Interviewer: The target is an FeS cluster biogenesis domain-containing protein from Vagococcus vulneris: MIRMRLTISDDVLKVVPELKKGFVLTLNDGSNDFSSAQGCCMIGERCLLIPTDSLIEPFNIVVNSNVSKVWISKYDTMFINGNMTLDINPTAKTIMLRNDGGIIDSNVTVYKETATKVN

The starting binder is a nanobody: QVQLVESGGGSVQAGGSLRLSCAASGSTSSLKAMGWFRQAPGKEREGVAALLIPIGYTYYADSVKGRFTVSLDNAKNTVYLQMNSLKPEDTALYYCAASSRLTSRLRRPEVYNYWGQGTQVTVSA

Predicted complex (target, then binder):
């Protein structure tokens, strides 16, 4: 069993409060239809956070976190693993993901595209 | 069991607009995604636009970004496709599709359980 932990700083939650409901932690590399990369299967320098309160296929692996439920796919675990932290770079003001081996992504992207509700 | 009925297709000149509607009926509370596919003669069916229910996250094919908008009327179980700045290459049979799976694979037709009969869109030069 692979054990992963994600510690999310209060500074990240101030900038992206919707993460408190839960989120997917994945790659912004075209491996999913939320990615901004077009037709590129490059293993990216960019990670993607997708706020959600529900499991979205294929993100069916739970990462233990200090705040909310975090989902990841088996594919993502090849690149995103270990004892991780999500924090704000105080100079660049970007979201940064690290583990014991160093920086995984120094500029994490948060997914924002939603349909207009029609009532 | 879910039934999907498309409407709003037709013929327009290039630069024109059309709005497609897809009404879902039956066991609609189980639906987690709805979207639009299109198929031109001699081509494979391709994903055009889709959204997750109830989250509202959207997908658009690159060829339609900025011109097409997908939206949902949750009270009517109806998804719409607003198509602006239409081009002759948008000519196709447009299908509504729906899935009971909450998935990040919105462009893949195999994840959709339910399909409409299609509505023709023809764009003349």
């Amino acid at each position: 069993m692979i054990r992963m932990r994600l510690t999310i700083s209060d500074d990240v939650l101030k900038v992206v409060p919707e993460l408190k409901k839960g989120f997917v932690l994945t790659l912004n590399d075209g491996s999913n239809d939320f990615s901004s990369a077009q037709g590129c299967c490059m293993i990216g320098e960019r990670c993607l956070l997708i706020p959600t309160d529900s499991l979205i296929e294929p993100f069916n692996i739970v990462v233990n976190s200090n705040v909310s439920k975090v989902w990841i796919s088996k594919y993502d675990t090849m690149f995103i693993n270990g004892n991780m932290t999500l924090d704000i770079n105080p100079t660049a003001k970007t979201i940064m993901l690290r583990n014991d081996g160093g920086i995984i992504d120094s500029n994490v992207t948060v997914y924002k595209e939603t349909a207009t509700k029609v009532n | 069991q879910v039934q999907l009925v498309e409407s709003g297709g037709g013929s327009v000149q290039a630069g024109g607009s059309l709005r497609l509607s897809c009404a879902a009926s039956g066991s609609t509370s189980s639906l987690k995604a709805m979207g639009w596919f299109r198929q031109a003669p001699g081509k494979e069916r391709e994903g055009v636009a889709a959204l997750l229910i109830p989250i509202g996250y959207t997908y658009y094919a690159d060829s339609v970004k900025g011109r097409f908008t997908v939206s949902l009327d949750n009270a009517k179980n109806t998804v719409y496709l607003q198509m602006n700045s239409l081009k002759p290459e948008d000519t196709a049979l447009y299908y509504c599709a729906a899935s009971s799976r909450l998935t990040s694979r919105l462009r893949r037709p195999e994840v959709y359980n339910y399909w409409g009969q299609g509505t023709q869109v023809t764009v003349s030069a």

With each chain numbered sequentially, how does it sit?

Designer: Its CDR3 loop lies against target Asp33, Phe34 and Glu57, with salt bridges from binder Arg101 to Glu57 and binder Arg107 to Asp33. CDR2 meets target Phe34, Tyr111 and Ala115, and the framework reaches target Val118. Every structure and binding effect here is computed, not measured.

Interviewer: Binder Tyr57 rests against target Phe34, Ile50, Pro51, Tyr111 and Thr114, and binder Leu106's backbone hydrogen-bonds to target Asp33. Would Tyr57Asn with Leu106Ala hurt binding?

Designer: Yes, it's predicted to hurt badly. No reliable pose emerges, perhaps because too much hydrophobic surface goes.

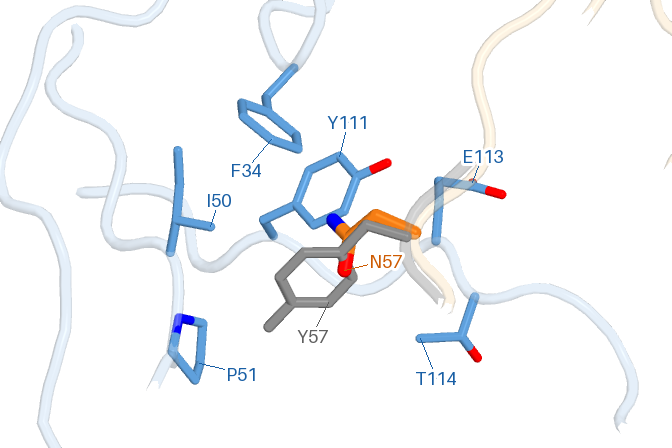
Tyr57Asn overlaid on the earlier pose near target Phe34, Pro51 and Tyr111, with the old side chain gray, the new orange and target residues blue. In every panel, a dashed line is a polar contact in that particular model; some don't hold up in repeat predictions, and the text doesn't count them.

Interviewer: Binder Arg105 only grazes target Asp33 and Pro58. Would Arg105Val help or hurt?

Designer: Hurt, severely, with no dependable pose predicted. Those slight contacts don't explain it, though positive charge may suit this acidic region.

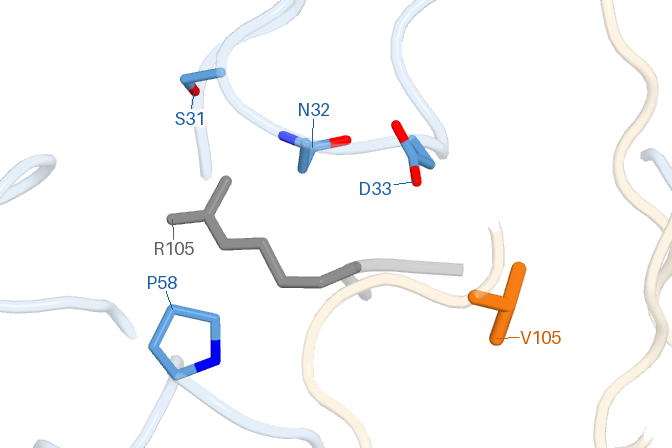
Arg105Val overlaid on the earlier pose near target Asp33 and Pro58.

Interviewer: Binder Leu102 touches target Ile56 and pairs backbones with target Glu57. True or false: Leu102Asn binds less tightly than the running best.

Designer: False; it's predicted to bind more tightly and becomes the running best. Asparagine keeps both contacts and adds a hydrogen bond to target Leu55's backbone, which probably helps.

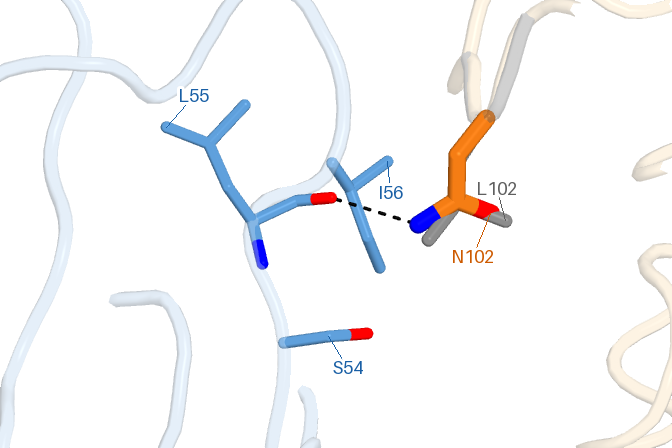
Leu102Asn beside target Ser54, Leu55 and Ile56.

Interviewer: Binder Tyr57 still covers its patch, and binder Leu106 now also touches target Phe34. True or false: Tyr57Ala with Leu106Phe would boost affinity.

Designer: True, predicted affinity rises, and both carry forward. The alanine retains only target Phe34 and Tyr111, while the phenylalanine lies against target Asp33 and Phe34. The new ring may offset the lost one, but neither mutation is isolated.

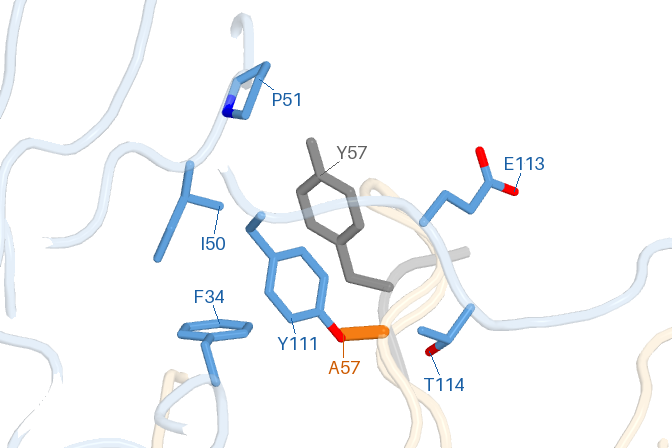
Tyr57Ala among target Phe34, Ile50, Pro51 and Tyr111.

Interviewer: Binder Arg105 now hydrogen-bonds to target Ser31's backbone, and binder Phe106 covers target Asp33 and Phe34. Is Arg105Leu with Phe106Asp tighter or looser than the running best?

Designer: Far looser, with no trustworthy pose predicted. Removing a positive charge and adding a negative one near target Asp33 could both contribute.

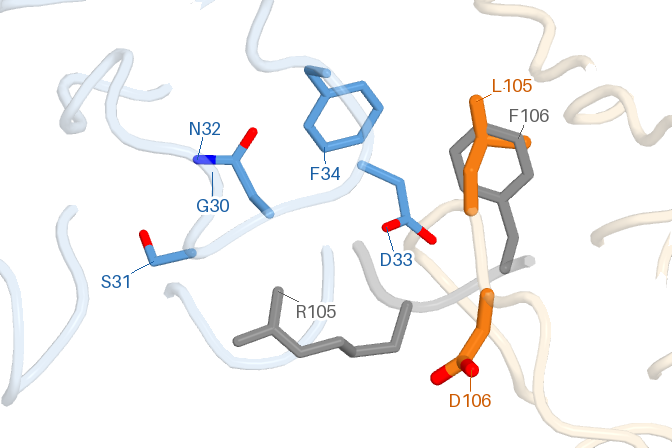
Arg105Leu and Phe106Asp overlaid on the earlier pose near target Ser31, Asp33 and Phe34.

Interviewer: Binder Thr103 leans on target Glu57. Would Thr103Ser hurt, together with Phe106Leu, which takes the ring off target Asp33 and Phe34?

Designer: Yes, it's predicted to hurt greatly. Serine keeps its contact, but leucine retains only the backbone bond to target Asp33, so lost ring packing is the likelier cause.

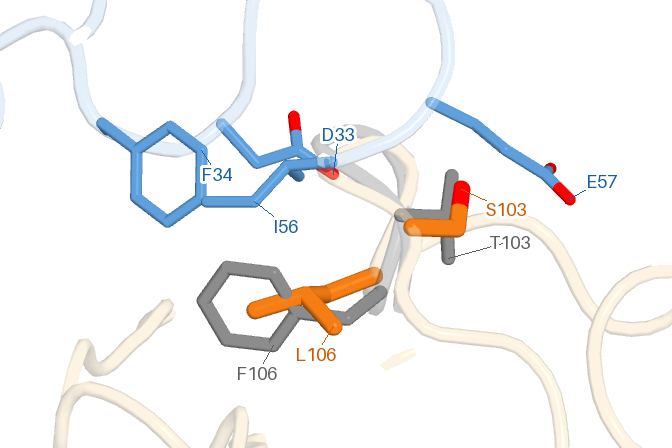
Thr103Ser and Phe106Leu with target Asp33, Phe34 and Glu57.

Interviewer: Binder Thr58 hydrogen-bonds to target Thr114 and touches Ala115, while binder Asn102 bonds to target Leu55. Would Thr58Ala with Asn102Leu help or hurt?

Designer: Help, by prediction, making this mutant the running best. The Leu55 bond goes, but the alanine nestles against target Glu113, Thr114 and Ala115, its backbone bonding to target Tyr111 and Glu113. A small side chain may let the chains approach, although the mutations aren't separated here.

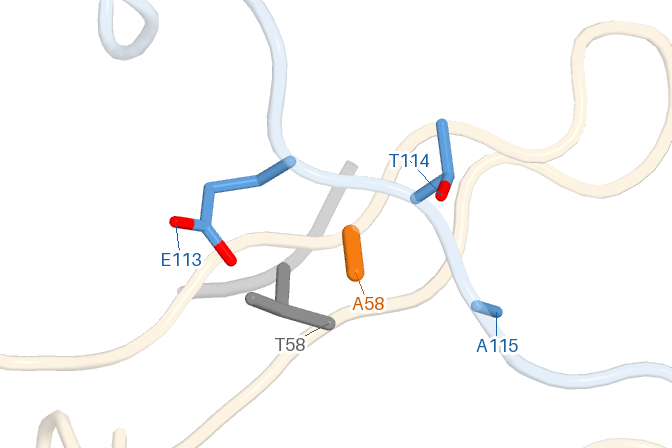
Thr58Ala beside target Glu113, Thr114 and Ala115.

Interviewer: Binder Thr103 still touches target Glu57. True or false: Thr103Glu binds less tightly than the running best.

Designer: True, predicted binding weakens. Glutamate only skims target Ile56 and Glu57, possibly through charge repulsion, and binder Ala58 loses its backbone bonds.

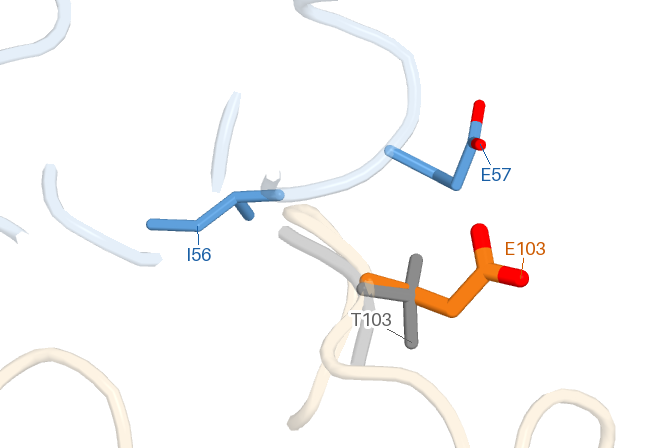
Thr103Glu near target Ile56 and Glu57.

Interviewer: Binder Phe106 lies on target Asp33 and Phe34, and binder Arg108 brushes that aspartate. True or false: Phe106Val with Arg108Met would boost affinity.

Designer: False; computed affinity falls. Valine keeps target Asp33 but misses Phe34, and methionine makes no lasting contact. Losing either the ring or the charge could matter.

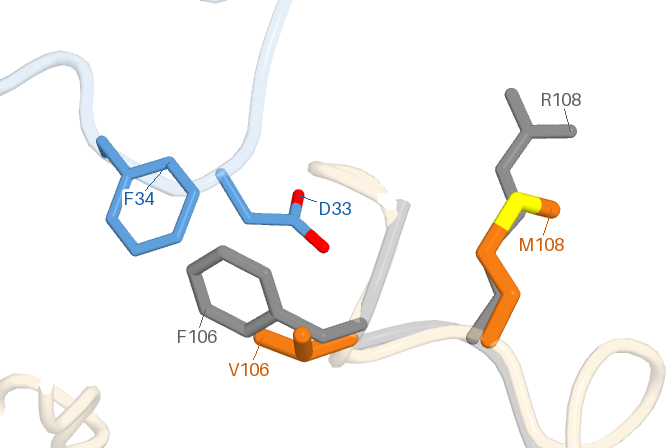
Phe106Val and Arg108Met with target Asp33 and Phe34.

Interviewer: Binder Leu51 touches target Ala115, and binder Ser104 sits among target Asn32, Phe34 and Phe59. Is Leu51Ala with Ser104Asp tighter or looser?

Designer: Neither; predicted affinity roughly matches the running best, which stays. Alanine scarcely reaches the target, while aspartate adds target Pro58 and preserves the backbone bonds to target Asp33 and Glu57, which may be what counts.

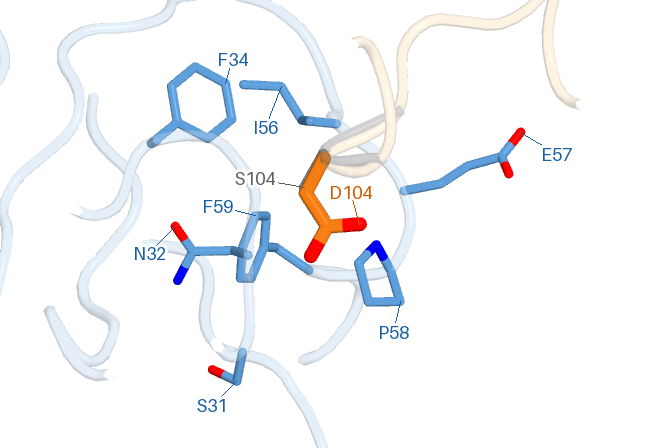
Ser104Asp among target Asn32, Phe34, Pro58 and Phe59.

Interviewer: Binder Ile55 contacts target Thr52, and binder Gly56 pairs backbones with target Ala115. Would Ile55Arg with Gly56Asp hurt?

Designer: Yes, it's predicted to hurt badly, despite new salt bridges to target Glu113 and Lys117, respectively. Backbone pairing with target Ala115 and Glu113 disappears, and the bridges probably cannot compensate.

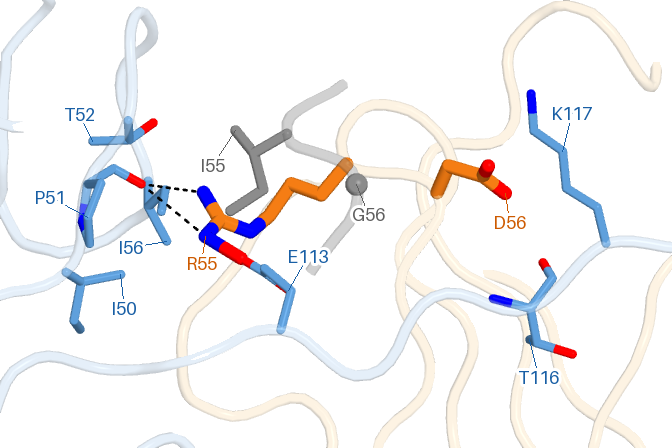
Ile55Arg and Gly56Asp with target Thr52, Glu113 and Lys117.

Interviewer: Binder Arg107 lies against target Asp33 and bonds to it through its backbone. Would Arg107Tyr help or hurt?

Designer: Hurt, by a large predicted margin. Tyrosine keeps those contacts, yet CDR2 loses backbone bonds to target Tyr111, Glu113 and Ala115. Arginine's charge may help position the whole binder.

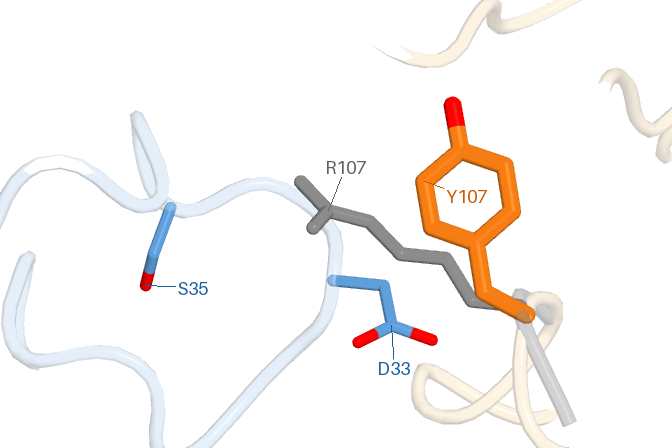
Arg107Tyr beside target Asp33 and Ser35.

Interviewer: Binder Ala58 fits against target Glu113 through Ala115, and binder Arg107 against target Asp33. True or false: Ala58His with Arg107Glu binds less tightly.

Designer: True, far less tightly in the prediction. Histidine keeps only the backbone bond to target Tyr111, glutamate puts like charge beside target Asp33, and binder Leu72 loses its backbone pairing. Crowding and repulsion are both plausible.

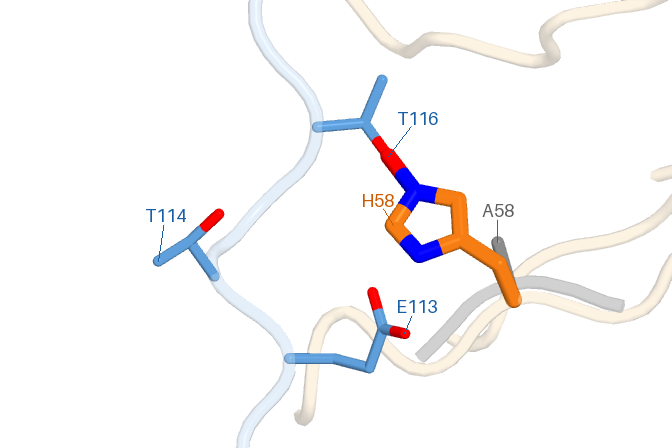
Ala58His near target Glu113, Thr114 and Thr116, with the old binder overlaid on the new pose.

Interviewer: Binder Gly56 has that backbone bond to target Ala115. True or false: Gly56Ser would boost affinity.

Designer: False; predicted affinity stays about level, so glycine remains. The bond persists, presumably because it needs no side chain.

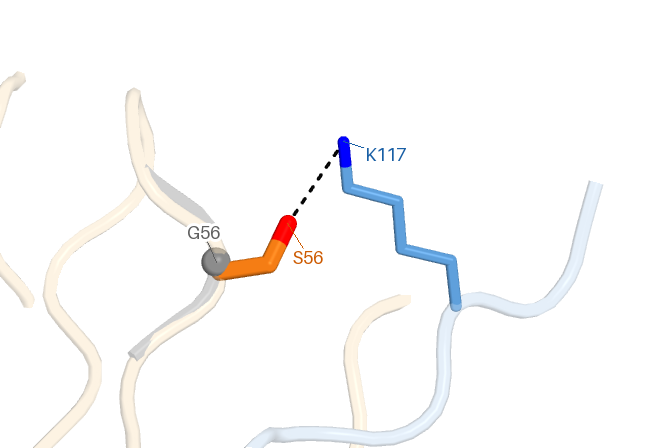
Gly56Ser near target Lys117.

Interviewer: Binder Arg107 presses on target Asp33, which binder Arg108 hardly reaches. Is Arg107His with Arg108Lys tighter or looser than the running best?

Designer: Looser, as modelled. Histidine adds a hydrogen bond to target Asp33, but lysine finds no stable partner and binder Ala58 loses its backbone bonds. Mostly neutral histidine may substitute poorly for arginine.

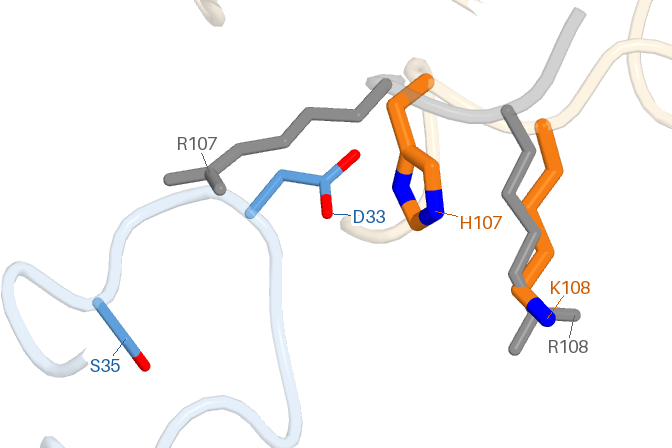
Arg107His and Arg108Lys with target Asp33 and Ser35.

Interviewer: Binder Ala57 now just skims target Tyr111 and Glu113 through Ala115, while binder Arg107 holds target Asp33. Would Ala57Pro with Arg107Ser hurt?

Designer: Yes, the predicted loss is large. Proline reaches target Phe34 and Tyr111, and serine hydrogen-bonds to target Asp33, but binder Ala58 unpairs from target Glu113. Proline's rigidity or the missing charge could be responsible.

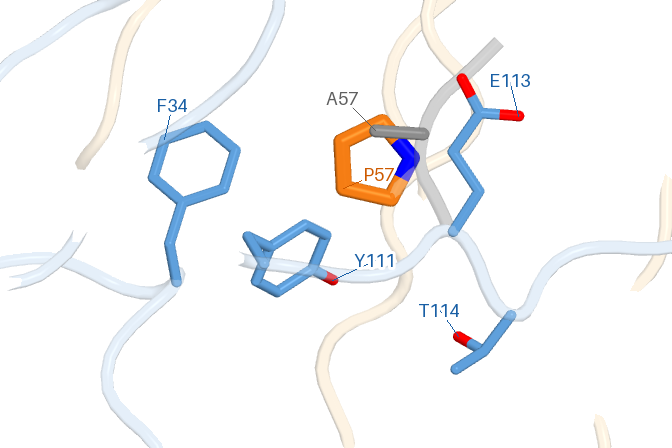
Ala57Pro among target Phe34, Tyr111, Glu113 and Thr114.

Interviewer: Binder Tyr59 lightly touches target Asp33 and Tyr111, and binder Arg105 grazes target Ser31 and Asp33. Would Tyr59Leu with Arg105Gly help or hurt?

Designer: It's predicted to hurt greatly. Leucine settles against target Asp33 and Phe34, but binder Ser104 loses its backbone bond to target Asp33 and its packing with Asn32 and Phe59. Arginine may support the loop's placement in a way glycine cannot.

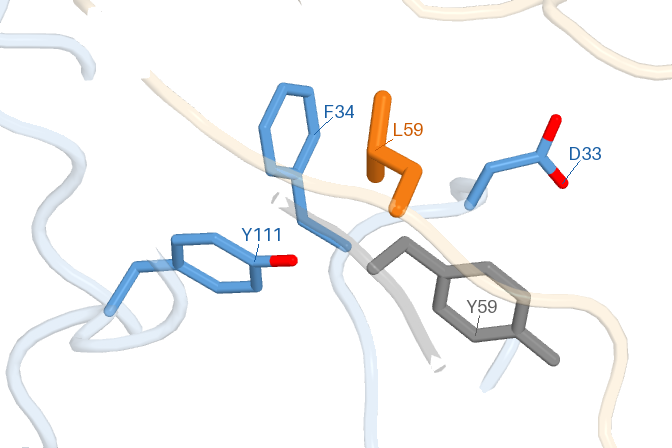
Tyr59Leu near target Asp33, Phe34 and Tyr111.

Interviewer: Which design is best overall?

Designer: The mutant carrying Tyr57Ala, Thr58Ala and Leu106Phe, confidently posed and predicted to bind far better than the start: QVQLVESGGGSVQAGGSLRLSCAASGSTSSLKAMGWFRQAPGKEREGVAALLIPIGAAYYADSVKGRFTVSLDNAKNTVYLQMNSLKPEDTALYYCAASSRLTSRFRRPEVYNYWGQGTQVTVSA

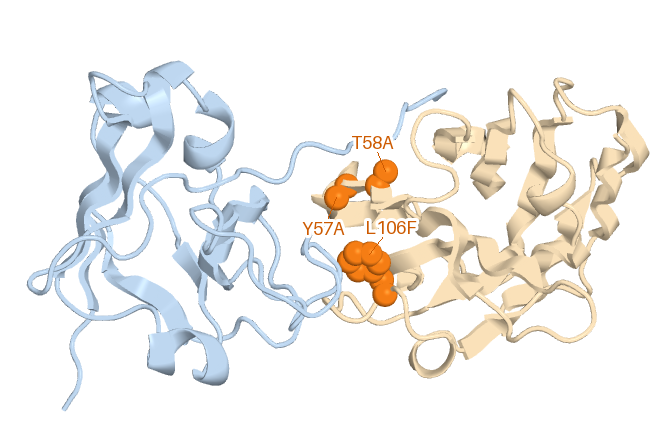
The final complex, with the target pale blue, the binder pale orange, and Tyr57Ala, Thr58Ala and Leu106Phe as orange spheres.

Interviewer: What does this target want from a binder?

Designer: The predictions favor backbone hydrogen bonding in two regions. Binder Gly56, Ala58 and Leu72 follow the target stretch from Tyr111 to Val118, while binder Leu102, Ser104, Phe106 and Arg107 hold target Glu57 and Asp33.

On the binder, they favor small side chains at 56 through 58 and phenylalanine at 106 against target Phe34, though that evidence comes mostly from paired mutations. They also favor keeping Arg105 and Arg107 near target Asp33, however modest their contacts look. Position 102 takes leucine or asparagine, with asparagine ahead in the direct comparison.

They argue against glutamate at 103 and against trading backbone pairing for salt bridges. Acids at 106 and 107 appear only in much poorer mutants, although aspartate at 104 seems tolerated.